Design review of an antibody Fv against a bacterial DUF5615 family PIN-like protein

The starting design was an antibody Fv that sat against a largely helical face of the target, a bacterial DUF5615 family PIN-like protein, mainly through CDR-H1, CDR-H3 and CDR-L2. All structures and outcomes described here were computed from predicted complexes and their interfaces; none was measured.

Target sequence: MKILLDHNLDRRLKNSLSDFECWTTQEMGWSNAQNGELLSLAEVEGFAVLLTADANIKAQQNLSGRLISVLVLRALNNRLVTHIEMLEDVRSELSKIRKGEVVEIFHR

Starting design: VH: EVQLVESGGGLVRPGRSLRLSCTVSGFLFHYYPMSWVRQAPGKGLEWISFIGDKKNGGTKEYAASVKGRFTISRDDSKNIAYLQMNSLKTEDTAVYYCTRAVGSGSDPGHAAFFNVWGQGTTVTVSS VL: DIQMTQSPSSLSASVGDRVTITCRTSQDISNWLAWYQQKPGKAPKLLIFDADDLRTGVPSRFSGSGSGTVFTLTISSLQPEDFAAYYCQQYYTFPPTFGQGTRLEIK

Numbering runs sequentially along each chain and follows no antibody scheme. Binder residues are marked heavy or light.

On one side of the site, heavy Leu28, Tyr31 and Tyr32 covered a mostly hydrophobic patch formed by target Trp30, Leu41 and Val44. Nearby, target Glu45 lay against heavy Val2 and Phe27 and formed a salt bridge with heavy Arg100. In the middle, heavy Val102, heavy Asn115 and light Phe49 met the target stretch from Gln26 to Gly29. On the other side, light Asp50 and Asp53 paired with the basic patch at target Arg11 and Lys14, while light Thr56 hydrogen-bonded to target Lys14, Glu27 and the Cys22 backbone. Each round altered the incumbent, the best design up to that point.

Round 1. Heavy His30→Tyr replaced a CDR-H1 residue that had no consistent contact with the target. The calculation favored the substitution, and it was carried forward. The tyrosine only grazed target Glu37. Its greater length may have helped it reach the edge of the site, but so faint a contact explains little of the gain.

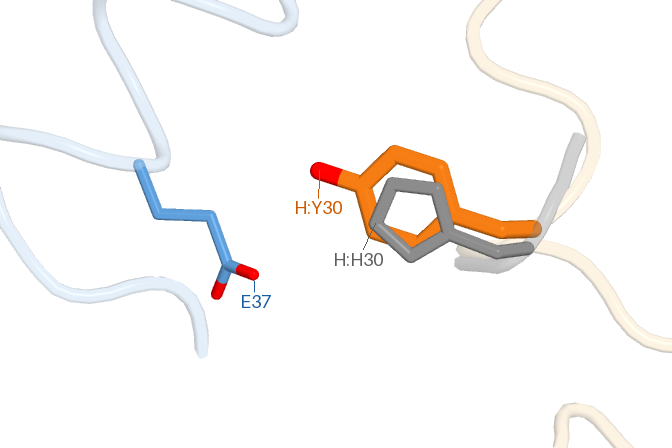
Heavy His30→Tyr beside target Glu37, with the old side chain in gray, the new one in orange and the target in blue. Dashes in these pictures mark polar contacts in a single prediction; the description keeps to bonds found in a majority of the models.

Round 2. Heavy Lys55→Arg in CDR-H2 came together with heavy Arg100→Val in CDR-H3. The old residues had formed salt bridges with target Glu37 and Glu45, respectively. The pair was strongly disfavored, and the incumbent stayed. The variant could not be placed reliably on the target, so its contacts are unknown. The first substitution kept a positive charge while the second removed one, making the lost partner for target Glu45 the likelier cause, though neither was tested alone.

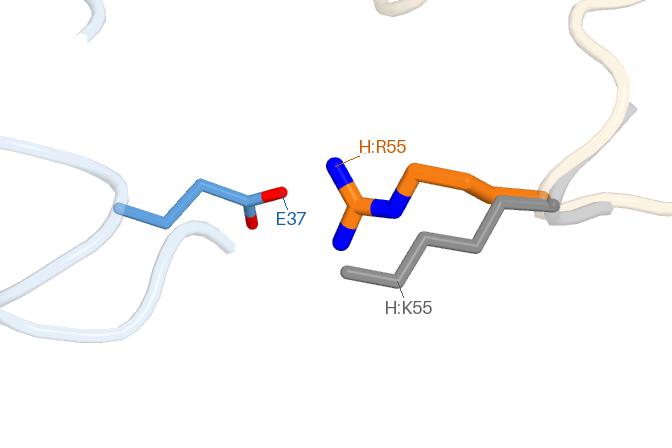
Heavy Lys55→Arg near target Glu37, with the variant overlaid on the earlier design's pose.

Round 3. Heavy Tyr32→Ile changed a CDR-H1 residue that had rested against target Trp30 and hydrogen-bonded to target Trp30, Glu45 and the Met28 backbone. The modelled interface deteriorated sharply, and the tyrosine was retained. Isoleucine made no lasting contact, while heavy Val2 came away from target Glu45 and heavy Tyr31 from target Trp30. A short, branched hydrocarbon side chain probably could replace neither the flat ring nor its hydrogen bonding.

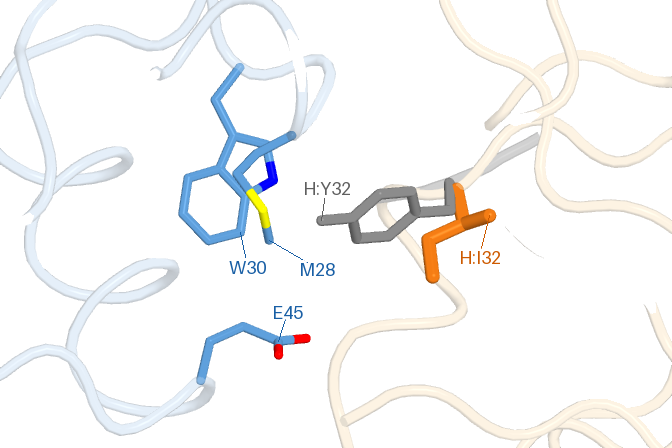
Heavy Tyr32→Ile with target Met28, Trp30 and Glu45.

Round 4. Heavy Tyr32→His was combined with light Pro96→Ala in CDR-L3. The tyrosine had engaged target Met28, Trp30 and Glu45, whereas the proline had no regular contact. This variant was expected to be a stronger binder and became the incumbent with both substitutions. Histidine kept only the hydrogen bond to target Trp30, the alanine stayed off the target, and heavy Tyr31 lost its packing against target Trp30. Unlike isoleucine, histidine offers a flat, polar ring, which may be why it was accommodated. The contacts do not explain an improvement, however, and neither substitution can be credited alone.

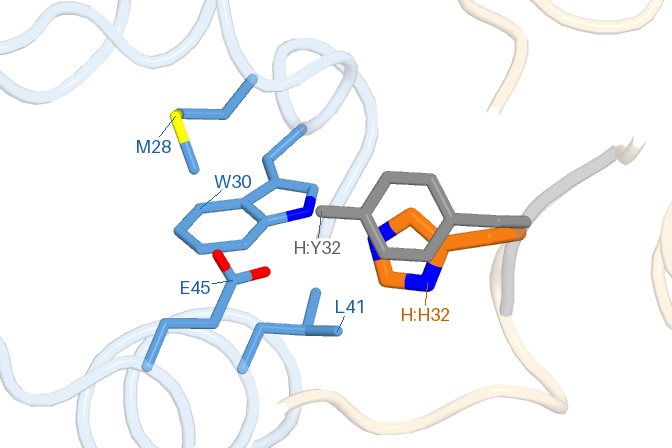
Heavy Tyr32→His with target Met28, Trp30, Leu41 and Glu45.

Round 5. Light Phe49→Leu altered a framework residue that had lain against target Gln26 and Glu27. The calculation disfavored it by a wide margin, so it was dropped. No dependable binding arrangement emerged. Leucine is also hydrophobic, which suggests that the breadth and flatness of the phenyl ring mattered against this part of the target.

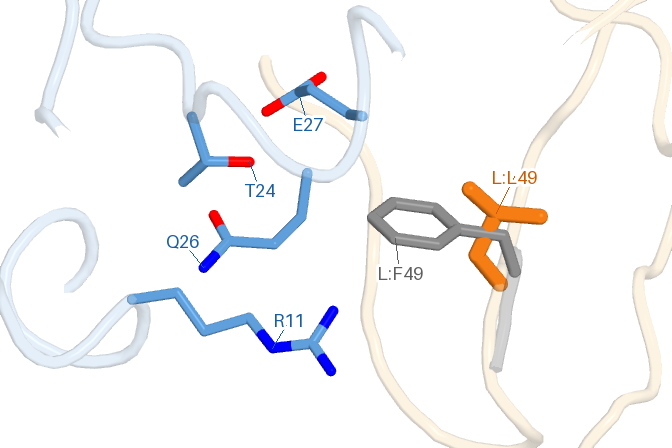
Light Phe49→Leu superimposed on the earlier design's pose, with target Arg11, Thr24, Gln26 and Glu27.

Round 6. Heavy Asp53→Asn neutralized a CDR-H2 residue that had no persistent contact with the target. The modelled interface improved, and the substitution joined the incumbent. The asparagine also stayed off the target, but CDR-H1 engaged more fully. Heavy Tyr30 gained a hydrogen bond to target Glu37, and heavy Tyr31 regained its packing against target Trp30 and hydrogen-bonded to the backbone of target Ala33. The effect appears indirect: removing a negative charge may have eased repulsion from the acidic side of the site, or let the neighboring loop settle differently.

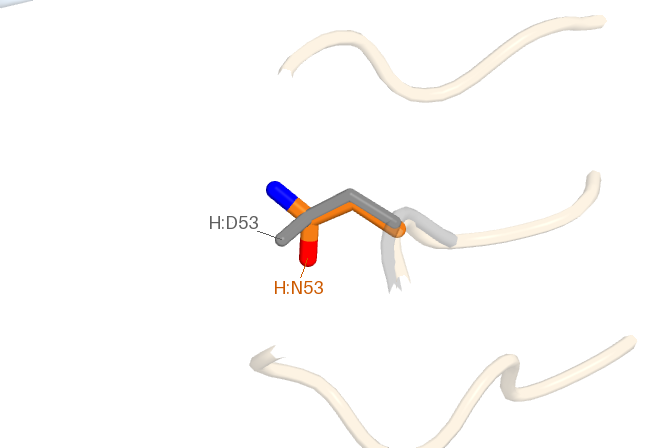
Heavy Asp53→Asn, with no target residue near enough to be drawn.

Round 7. Heavy Gly58→Glu added an acidic side chain at a CDR-H2 position that had not engaged the target. Predicted binding was essentially unchanged, and the incumbent kept its glycine. The glutamate found no stable partner on the target, and presumably lay too far from the site for its charge to matter.

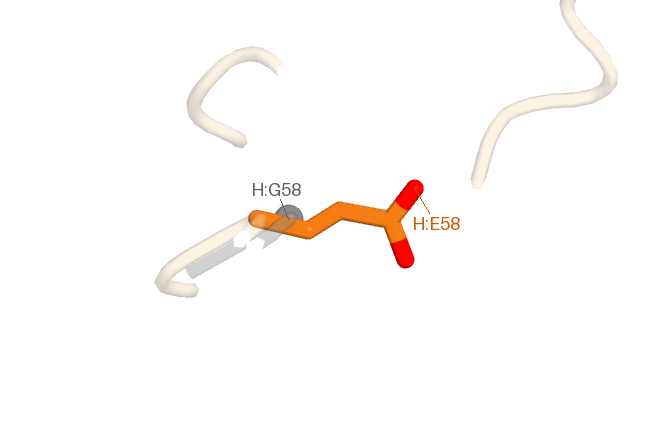
Heavy Gly58→Glu, with no target residue within drawing range.

Round 8. Heavy Phe27→Asn in CDR-H1 was paired with light Arg55→Lys in CDR-L2. The phenylalanine had pressed against target Glu45, and the arginine had brushed target Trp23 and Glu27. A much weaker binder was expected, and neither substitution was kept. The asparagine only skimmed target Val44, while the lysine made glancing contact with target Lys14, Trp23 and Glu27. Heavy Leu28 traded target Ser40 for Trp30 and Glu45, and heavy His32 settled against target Trp30. Heavy Val2 lost target Glu45, and heavy Tyr30 lost its bond to target Glu37. This rearrangement points toward the missing ring as the cause, though the round did not separate the substitutions.

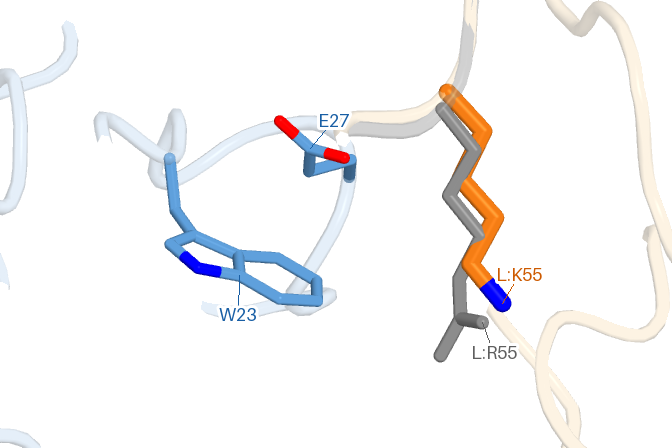
Light Arg55→Lys with target Trp23 and Glu27.

Round 9. Heavy Gly26→Arg in CDR-H1 accompanied light Phe49→Leu. The glycine had lightly touched target Val44 and Glu45, and the phenylalanine had covered target Gln26 and Glu27. The modelled interface deteriorated greatly, leaving the incumbent in place. Arginine made only the marginal contacts that glycine had. Leucine reached target Glu27 but no longer Gln26, and the bond from heavy Tyr30 to target Glu37 disappeared. Given round 5, the leucine could account for the decline, and the arginine's own effect remains unknown.

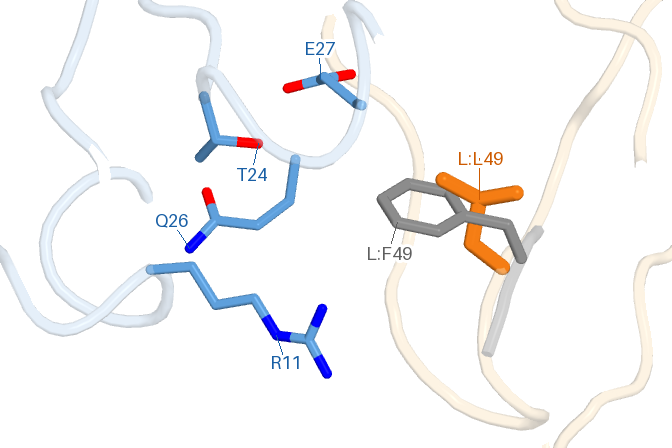
Light Phe49→Leu with target Arg11, Thr24, Gln26 and Glu27.

Round 10. Heavy Val102→Leu and heavy Asn115→Trp both enlarged CDR-H3 side chains. The valine had sat against target Gly29, and the asparagine had hydrogen-bonded to the backbone of target Glu27. The calculation heavily disfavored the combination, which was discarded. Its position on the target was too uncertain to assign contacts. Both original residues approached the target's main chain, so there may have been little room for extra bulk. Losing the asparagine's amide could also have contributed.

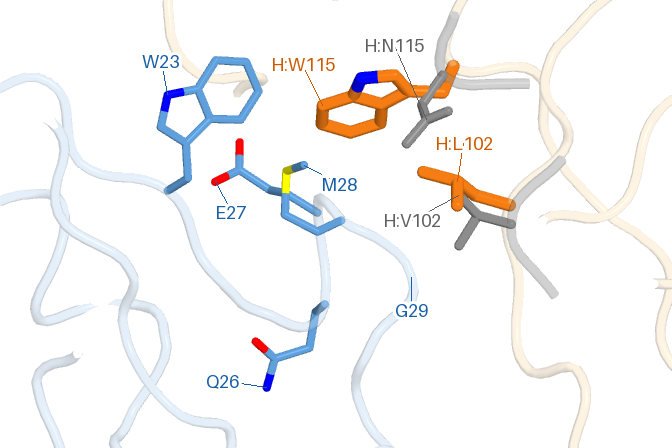
Heavy Val102→Leu and Asn115→Trp with target Trp23, Gln26, Glu27, Met28 and Gly29.

Round 11. Light Asp53→Trp replaced a CDR-L2 residue that had leaned on target Arg11 and formed salt bridges with target Arg11 and Lys14. The calculation showed no clear preference, so the aspartate stayed. Tryptophan spread across target Arg11, Arg12, Lys14 and Thr24, while the backbone of light Leu54 lost its hydrogen bond to target Lys14. An indole ring can lie favorably along arginine and lysine side chains, and this packing may have roughly repaid the lost polar interactions.

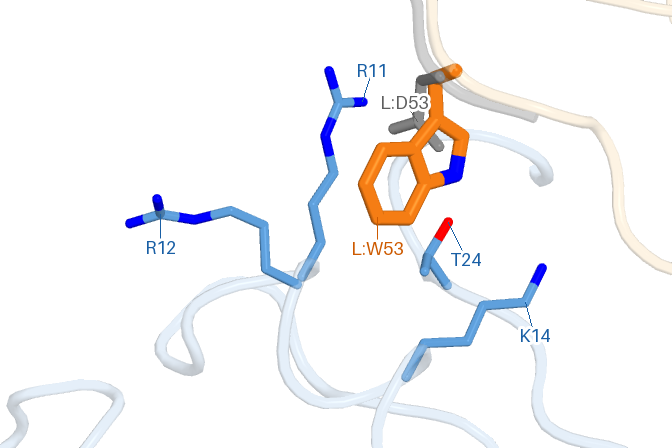
Light Asp53→Trp with target Arg11, Arg12, Lys14 and Thr24.

Round 12. Heavy Tyr30→Phe was made along with heavy His32→Tyr. The old residues had hydrogen-bonded to target Glu37 and Trp30, respectively. The variant was expected to bind far more weakly and was not adopted. The phenylalanine, lacking a hydroxyl, had no sustained contact, while the restored tyrosine lay against target Trp30 and bonded to it and to target Glu45. Elsewhere, heavy Val2 lost target Glu45, heavy Leu28 lost target Ser40, and heavy Tyr31 lost its bond to target Ala33. The missing hydroxyl, the larger ring at heavy position 32, or both may have unsettled CDR-H1.

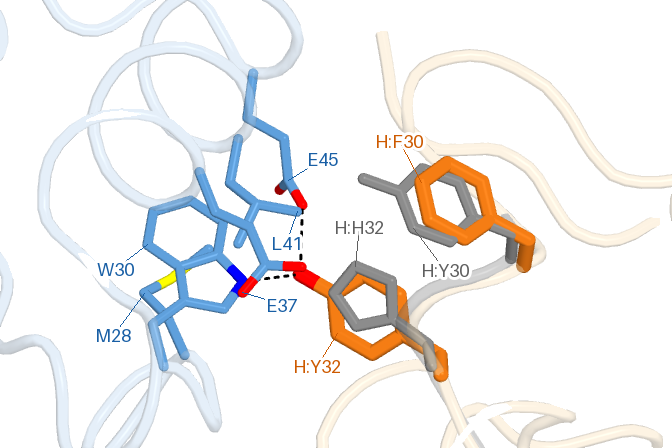
Heavy Tyr30→Phe and His32→Tyr with target Met28, Trp30, Glu37, Leu41 and Glu45.

Round 13. Heavy Phe27→Arg put a positive side chain in place of the ring that had rested against target Glu45. The modelled interface deteriorated severely, and the incumbent stood. The arginine lay against target Val44 and formed no salt bridge with target Glu45. Much as in round 8, heavy Leu28 moved from target Ser40 to Glu45, heavy His32 packed against target Trp30, heavy Val2 lost target Glu45, and heavy Tyr30 lost its bond to target Glu37. Similar disruption from different polar replacements suggests that the phenylalanine helped hold CDR-H1 in shape.

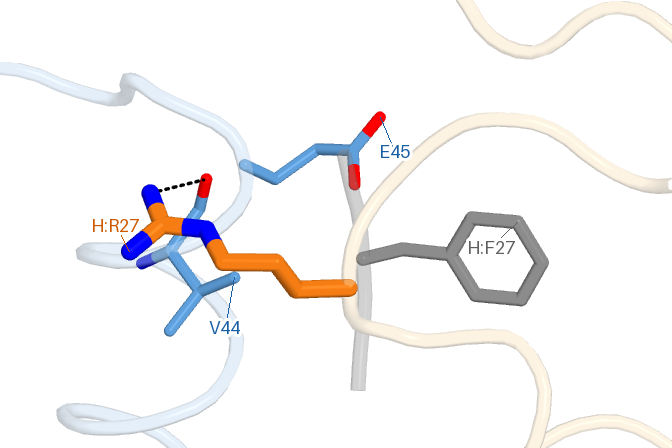
Heavy Phe27→Arg with target Val44 and Glu45.

Round 14. Heavy Val102→Tyr was combined with light Arg55→Tyr. The valine had abutted target Gly29, and the arginine had made slight contact with target Trp23 and Glu27. The pair was strongly disfavored by the calculation and was set aside. The prediction gave no trustworthy placement on the target. As in round 10, a larger residue at heavy position 102 may have crowded target Gly29, but each of those rounds included a second substitution that could have been responsible.

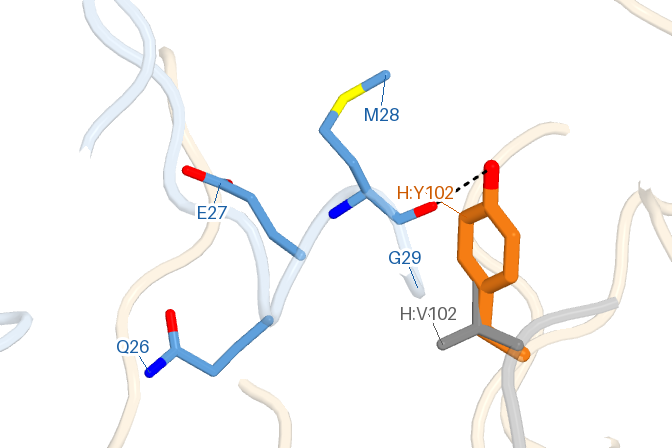
Heavy Val102→Tyr with target Gln26, Glu27, Met28 and Gly29.

The best design overall was the incumbent from round 6, carrying heavy His30→Tyr, Tyr32→His and Asp53→Asn together with light Pro96→Ala. It was expected to be a much stronger binder than the starting design, and its interface was predicted with confidence.

Final design: VH: EVQLVESGGGLVRPGRSLRLSCTVSGFLFYYHPMSWVRQAPGKGLEWISFIGNKKNGGTKEYAASVKGRFTISRDDSKNIAYLQMNSLKTEDTAVYYCTRAVGSGSDPGHAAFFNVWGQGTTVTVSS VL: DIQMTQSPSSLSASVGDRVTITCRTSQDISNWLAWYQQKPGKAPKLLIFDADDLRTGVPSRFSGSGSGTVFTLTISSLQPEDFAAYYCQQYYTFPATFGQGTRLEIK

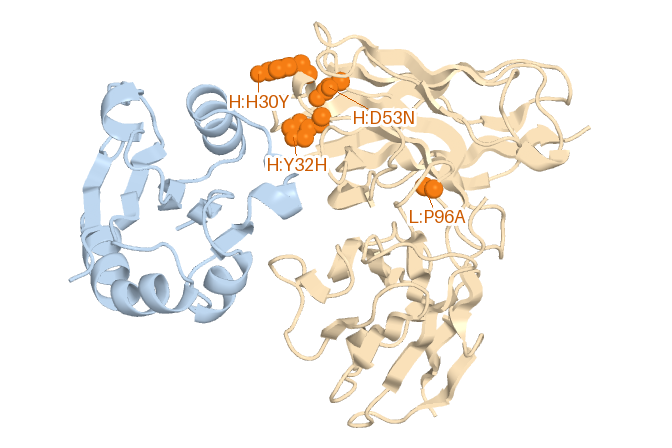
The whole final complex, with the target in pale blue, the binder in pale orange and the side chains that differ from the start as orange spheres.

Against this target, the predictions favor a CDR-H1 that covers the patch at target Trp30, Leu41 and Val44 and hydrogen-bonds around its rim. That meant phenylalanine at heavy 27, hydrophobic packing from heavy Leu28 and Tyr31, a tyrosine at heavy 30 reaching target Glu37, and a hydrogen-bonding ring at heavy 32, which was histidine in the best design. Away from direct contact, neutral asparagine was preferred to aspartate at heavy 53.

The favored designs also kept a positive charge at heavy 100 for target Glu45, a compact valine at heavy 102, an amide at heavy 115 and an aromatic ring at light 49. Opposite target Arg11 and Lys14, they retained light Asp50, light Asp53 and the hydrogen bonds of light Thr56, although tryptophan served about as well at light 53.

The clearest changes to avoid, each disfavored alone, are arginine at heavy 27, isoleucine at heavy 32 and leucine at light 49, all of which removed an aromatic ring. The predictions also caution against removing the charge at heavy 100 or the hydroxyl at heavy 30, and against adding bulk at heavy 102 or 115, though that evidence came only from paired substitutions.